Substitutions in a minibinder against a mycobacterial repeat protein

The starting design is a 63-residue minibinder with three helices, set against a largely helical surface of a tetratrico peptide repeat group 5 domain-containing protein from Mycobacteriales. All three helices touch the target, as does an aromatic loop between the second and third.

Target sequence: MENLMTELGAAMTGDRSERKQKLEALWVRIESSAHASRCIAAHYIADVQGELDAEVEWDEVALAESAHVSDADLQAVHASLSVAGFMPSLHLNLAEGYRRQGRFAEASDRLQTSREFDFALDSALDPSYASGIREAQDRLATRIAAGDRTGQLSPSGGS

Starting binder: MTRQDAREAIERMAKRVGADEELVDRAVEIFSGMIDDMVEPGYFDYFFAAISETMLKELIAAR

Predicted complex (target, then binder):
């Protein structure tokens, strides 16, 4: 297995039209017992599905795999990684998916769990992670309270 | 997160691994797609720094 971070980087910086195919091909090559690699890969595969139910299913795969992952497993992939450090993002992704599906109680539960791992936010290699997660958690709380199912940021500002 | 915030994160990672000014500019361009993804979701991807560091070290090694 080539370095997982290298494979992900190639997919994420390459041609967007090929990204889903590259990530799904990577998945096929990861051994079923390689829970850390499966967890990380599933996290990115969710983002390229283009269909909400499939996105949520892949985020649920990532959550299921994470139950079998140790810090040592992650640190073999890259020294900066920890299970606790990943948890805010992992649960937040699920919460966002559940919100868009109209599953507001489940979204609220995932958001609460995400916030329970806020103690690990400052362990991330770059400080933008902590600020980004906190902003997203607050925005999600507001949207859950409003029953807001809107799924995507408007592309109008970015093109 | 703003596009500038995401760009600055890439710049911090490039400098952390010893990239010179030319490689820093190149890193921002190479990772432009990841920058766009980070801006649109509104939060920073946990693995972004590890992916960026790995790729940048490989670029430095290839020089």
């Amino acid at each position: 297995m080539e370095n997982l971070m290298t494979e992900l980087g190639a997919a994420m910086t390459g041609d967007r039209s090929e990204r889903k195919q590259k990530l799904e091909a990577l998945w096929v090559r990861i051994e079923s017992s390689a829970h850390a690699s499966r967890c990380i890969a599933a996290h990115y595969i969710a983002d390229v599905q283009g269909e909400l139910d499939a996105e949520v299913e892949w985020d649920e795969v990532a959550l299921a795999e994470s139950a079998h992952v140790s810090d040592a497993d992650l640190q073999a992939v890259h020294a900066s990684l920890s299970v606790a450090g990943f948890m805010p993002s992992l649960h937040l992704n699920l919460a966002e998916g559940y919100r868009r599906q109209g599953r507001f109680a489940e979204a609220s539960d995932r958001l609460q769990t995400s916030r329970e791992f806020d103690f690990a936010l400052d362990s991330a290699l770059d400080p933008s992670y902590a600020s980004g997660i906190r902003e997203a958690q607050d925005r999600l709380a507001t949207r859950i309270a409003a029953g807001d199912r809107t799924g995507q940021l408007s592309p109008s500002g970015g093109s | 997160m703003t596009r500038q915030d995401a760009r600055e994160a890439i710049e911090r990672m490039a400098k952390r691994v010893g990239a010179d000014e030319e490689l820093v500019d190149r890193a921002v361009e190479i990772f432009s797609g990841m920058i766009d993804d980070m801006v649109e979701p509104g939060y920073f991807d946990y693995f972004f720094a590890a992916i960026s560091e790995t790729m940048l070290k490989e670029l430095i090694a290839a020089r």

Helix 1 lies by target Leu125 and Asp126, helix 2 by target Met12, Arg16 and Arg19, and helix 3 by target Met5, Thr6 and His78. All structures and binding outcomes here are computer predictions, not measurements. Each step makes a substitution in the current lead, the best binder so far.

Step 1 is p.Phe48Lys, in helix 3, where the phenylalanine only grazes target Tyr44. The substitution is expected to hurt and is set aside. Lysine lies against target His43 and Tyr44 and pairs with Asp47, but the binder shifts, and losses elsewhere, including a salt bridge to target Arg19, may outweigh these gains.

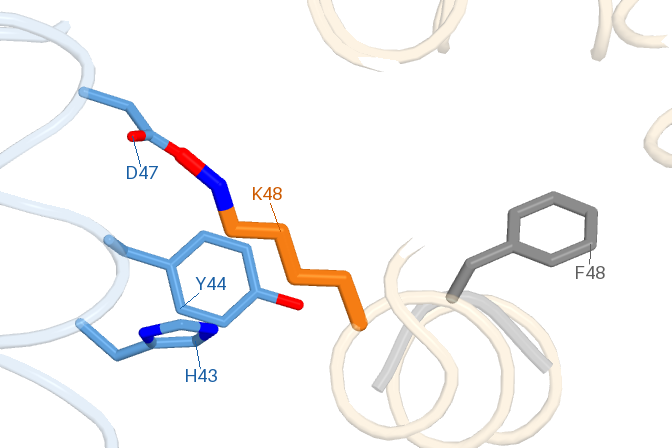
The site of p.Phe48Lys, with the old side chain gray, the new one orange, and target His43, Tyr44 and Asp47 blue. Each close-up shows one of several predicted models, with close polar atoms joined by dashes; the text follows the consensus of the predictions, so the two can differ.

Binder Glu58, also in helix 3, rests on target Thr6 and hydrogen-bonds to it. Step 2, p.Glu58Val, is expected to hurt badly. No reliable pose emerges, so any explanation is tentative, but valine cannot make that bond and is less suited to a helix.

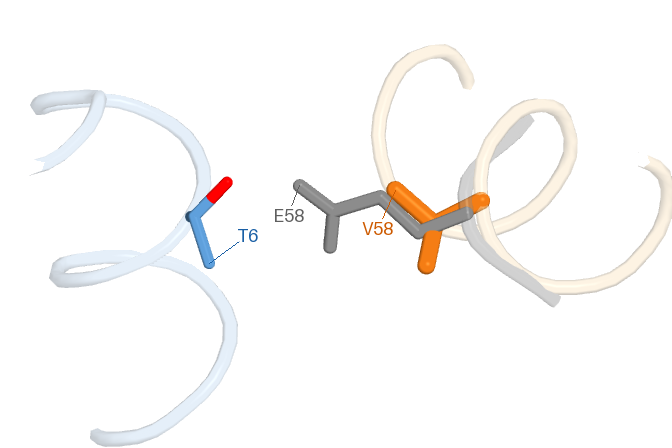
The p.Glu58Val variant overlaid on the earlier pose, beside target Thr6.

Step 3, p.Ala50Gly, removes a helix 3 methyl group that touches target His78. This too is expected to hurt greatly, and the binder cannot be placed with confidence. Glycine may both leave a gap and loosen the helix.

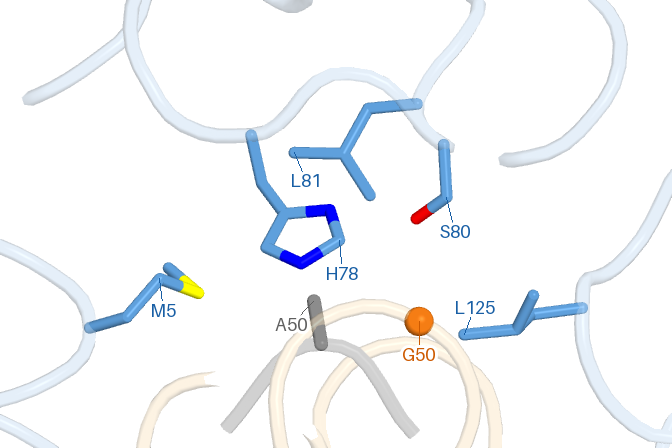
The p.Ala50Gly variant overlaid on the earlier pose, near target His78, Ser80 and Leu81.

Step 4, p.Ala50His, puts a larger side chain at the same contact with target His78. It is expected to hurt. Histidine keeps that contact, reaches target Leu81 and Leu125, and hydrogen-bonds to Ser80. These additions do not explain the setback, though burying a bulky polar ring may be costly.

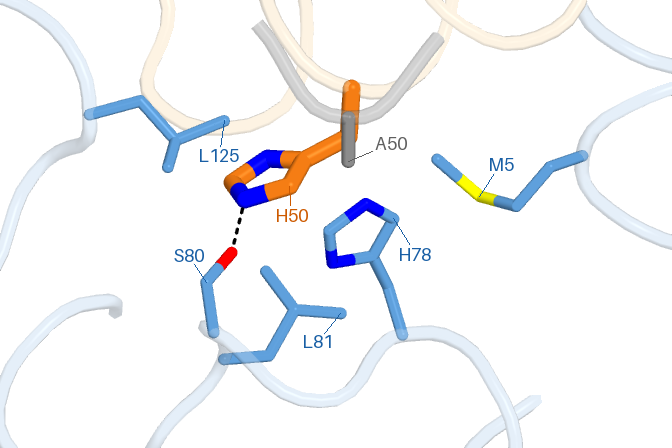
A view of p.Ala50His with target His78, Ser80, Leu81 and Leu125.

At the end of helix 2, binder Pro41 hydrogen-bonds through its backbone to target Arg139. Step 5, p.Pro41Lys, is expected to help, and the variant becomes the current lead. Lysine forms a salt bridge with target Asp47, while binder Glu40 gains one with target Arg16. Better charge pairing or a freer backbone could be responsible.

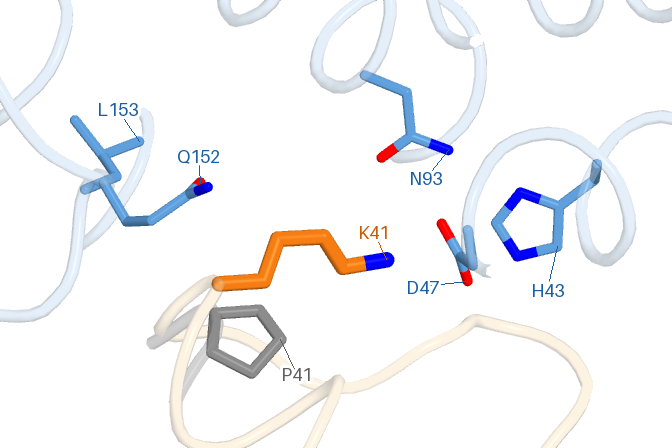
The p.Pro41Lys site with target His43, Asp47 and Leu153.

Step 6 is p.Tyr46Ile. This loop tyrosine nestles among target Leu81, Gly85, Phe86 and Tyr129 and hydrogen-bonds to the backbone of Ser82. The change is expected to hurt. Isoleucine retains only target Phe86 and Tyr129, apparently too short to fill the site, and has no hydroxyl for bonding.

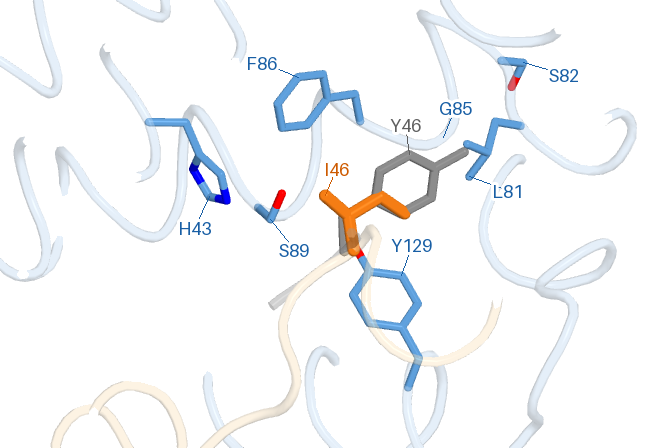
The p.Tyr46Ile site among target Leu81, Ser82, Gly85, Phe86 and Tyr129.

With p.Ala50Ser, step 7 adds a hydroxyl to the alanine facing target His78. It is expected to hurt severely. The binder shifts, serine meets target Leu81 instead, and the salt bridge from binder Arg12 to target Asp126 disappears. Since glycine and histidine also fare worse, the position seems to favor a small, nonpolar helix former.

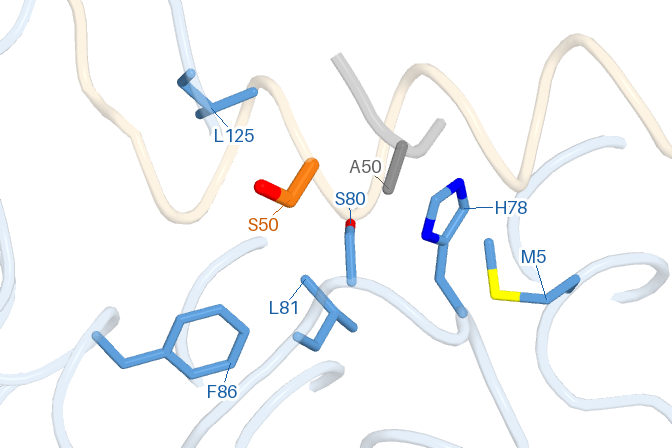
A view of p.Ala50Ser with target His78, Leu81 and Phe86.

In the current lead, Met34 of helix 2 sits against target Met12 and Tyr44. Step 8, p.Met34Trp, is expected to help and is carried forward. Tryptophan has the same partners, and its broad ring probably covers them more fully. Binder Arg16 regains contact with target Leu125, although binder Lys41 loses its salt bridge.

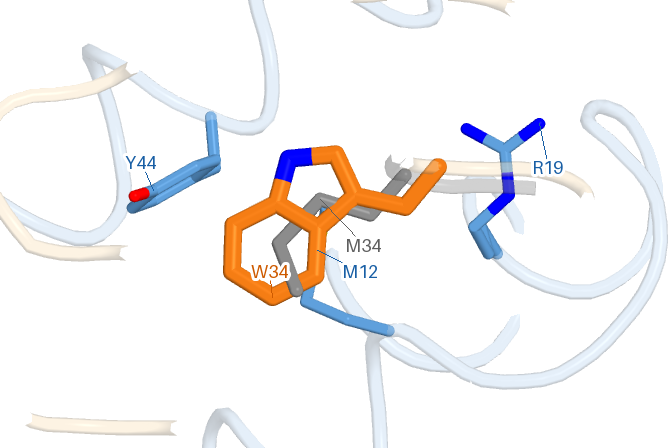
The p.Met34Trp site with target Met12, Arg19 and Tyr44.

Step 9, p.Gly42Tyr, replaces a loop glycine whose backbone hydrogen-bonds to target Arg139. The substitution is expected to hurt. Tyrosine bonds to target Glu135 and touches Arg139, Leu153, Ser154 and Pro155, but binder Phe31 leaves target Gly9 and Met12. The loop may need a backbone shape that glycine adopts more easily.

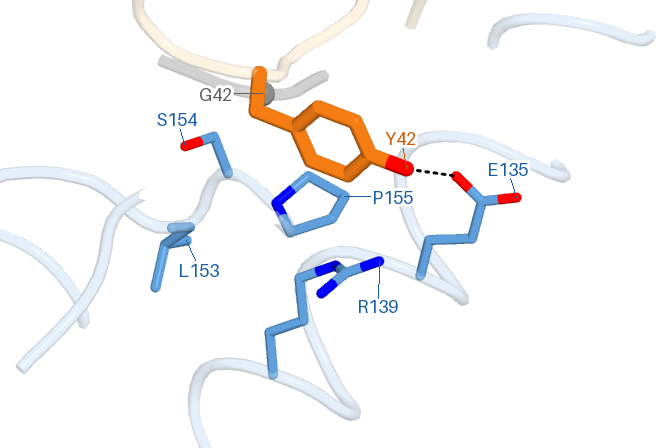
The p.Gly42Tyr site beside target Glu135, Arg139, Leu153, Ser154 and Pro155.

Step 10, p.Tyr46Leu, returns to the tyrosine bonded to target Ser82, which now also touches target Ala124. Leucine is expected to hurt. It keeps target Leu81, Phe86 and Tyr129 but loses Gly85, Ala124 and the hydrogen bond. As with isoleucine, hydrophobicity alone appears insufficient.

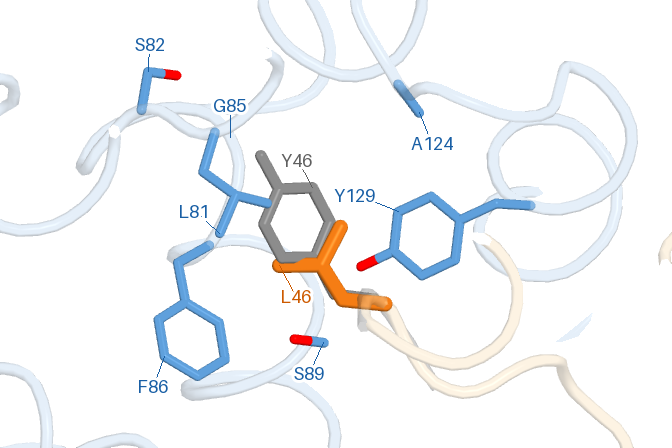
A view of p.Tyr46Leu with target Leu81, Ser82, Phe86, Ala124 and Tyr129.

Binder Asp37, in helix 2, forms salt bridges with target Arg16 and Arg19. Step 11, p.Asp37Ser, is expected to make little difference and is not retained. Serine only brushes target Arg19 and Asp47. New contacts by binder Trp34, and relief of repulsion between binder Asp45 and target Asp47, may offset the lost bridges.

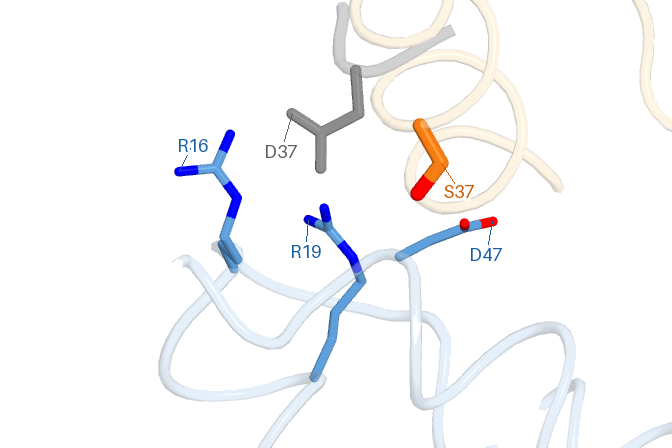
The p.Asp37Ser site with target Arg16, Arg19 and Asp47.

Step 12, p.Arg12Gln, removes the helix 1 charge that pairs with target Asp126. It is expected to hurt. Glutamine lies on target Pro127, while binder Met13 and Arg16 lose contacts with target Asp126 and Leu125, respectively. The cost could come from the missing bridge or from the altered packing nearby.

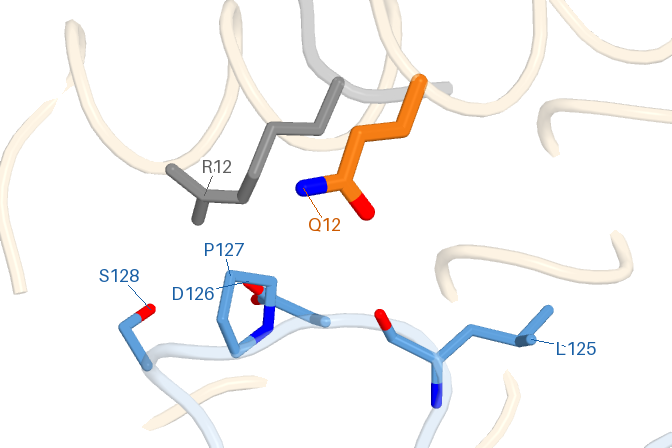
The p.Arg12Gln site beside target Leu125, Asp126, Pro127 and Ser128.

Binder Phe47, in the loop, contacts target Ile40, His43, Tyr44, Leu81 and Phe86. Step 13, p.Phe47Gly, is expected to help and joins the current lead. Glycine scarcely reaches target Tyr44, but binder Lys41 recovers its bridge to target Asp47 and bonds backbone to backbone with target Leu153. Binder Arg12 also gains a hydrogen bond to target Ser128. Removing the ring perhaps lets the surrounding interface settle more comfortably.

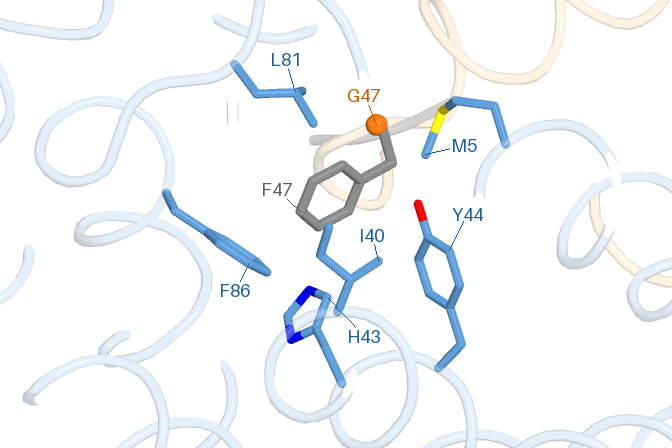
A view of p.Phe47Gly with target Ile40, His43, Tyr44, Leu81 and Phe86.

Step 14 is p.Tyr43Phe, at a loop residue that lies on target Leu92, Ile133, Ala136 and Leu153 and hydrogen-bonds to Asn93. The expected effect is neutral, so tyrosine stays. Phenylalanine keeps target Leu92, Ile133 and Ala136, suggesting that the hydroxyl is dispensable.

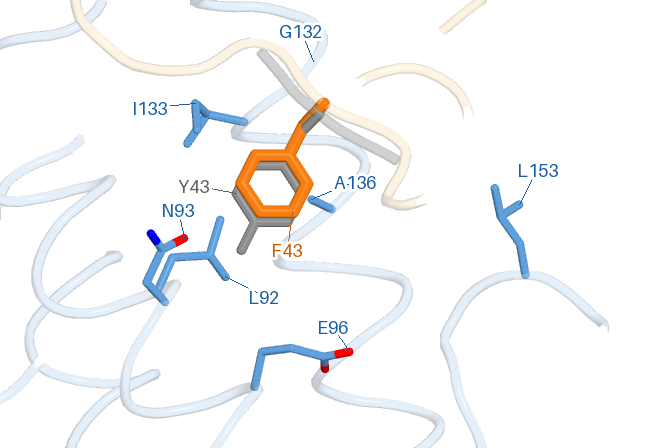
The p.Tyr43Phe site among target Leu92, Asn93, Ile133, Ala136 and Leu153.

Step 15, p.Trp34Asp, exchanges the ring on target Met12 and Tyr44 for a short acidic side chain. This is expected to hurt substantially. Aspartate makes only glancing contact with target Met12 and Arg19, and the binder moves. Taken with methionine and tryptophan, the result points to a need for nonpolar bulk here.

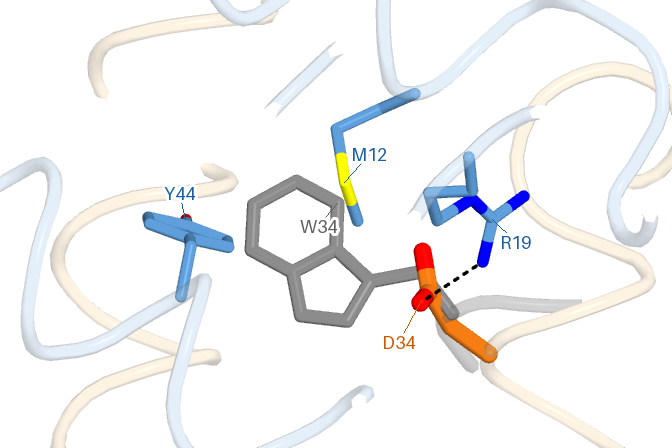
The p.Trp34Asp site with target Met12, Arg19 and Tyr44.

Step 16, p.Arg12Glu, reverses the charge of the arginine now bonded to target Asp126 and Ser128. Predicted binding is essentially unchanged, and arginine remains. Glutamate touches target Pro127, while binder Ala9 meets target Asp126 and the backbone of binder Gly33 bonds to target Arg19. The salt bridge thus seems inessential in this lead, and charge alone is unlikely to explain the earlier glutamine result.

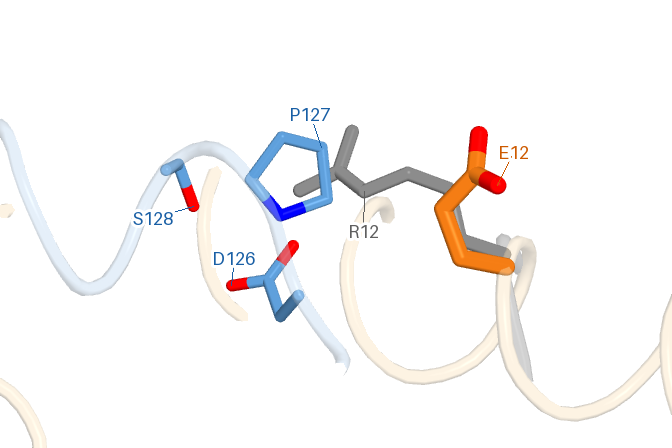
A view of p.Arg12Glu with target Asp126, Pro127 and Ser128.

Binder Ile30, in helix 2, leans on target Thr13. Step 17, p.Ile30Thr, is expected neither to help nor to hurt and is not kept. Threonine preserves the contact, presumably because its similarly branched shape suffices.

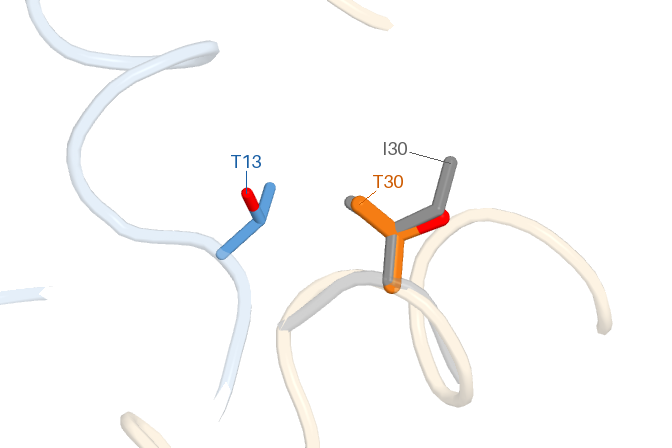
The p.Ile30Thr site beside target Thr13.

Step 18, p.Thr54His, alters a helix 3 residue resting on target Met5. Little change is expected, and the current lead stands. Histidine maintains the contact and adds a hydrogen bond to target Thr6, which may merely replace one made with water.

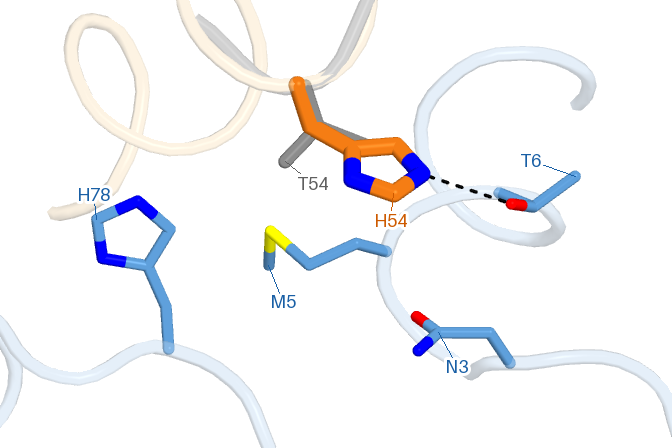
The p.Thr54His site with target Met5 and Thr6.

The best design overall is that of step 13. It carries p.Met34Trp, p.Pro41Lys and p.Phe47Gly, has a confidently modelled interface, and is predicted to bind far better than the starting design.

Final binder: MTRQDAREAIERMAKRVGADEELVDRAVEIFSGWIDDMVEKGYFDYGFAAISETMLKELIAAR

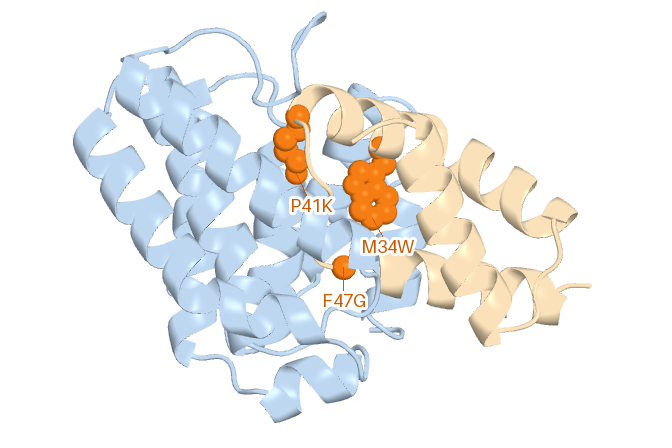
The whole final complex, with the target pale blue, the binder pale orange, and side chains that differ from the start as orange spheres.

For this target, the predictions favor a large nonpolar side chain at binder position 34, against target Met12 and Tyr44, and tyrosine at 46, reaching target Phe86, Tyr129 and the Ser82 backbone. In helix 3 they favor alanine at 50, against target His78, and glutamate at 58, bonded to target Thr6. Around the loop they prefer lysine at 41, near target Asp47, and glycine at 42 and 47. Binder position 43 accepts either tyrosine or phenylalanine, and positions 30, 37 and 54 tolerate the alternatives tried.

The predictions disfavor aspartate at binder position 34, aliphatic replacements at 46, smaller or polar residues at 50, valine at 58, lysine at 48, tyrosine at 42 and glutamine at 12. Added contacts alone are a poor guide, so each substitution is best judged by its predicted effect on the whole interface.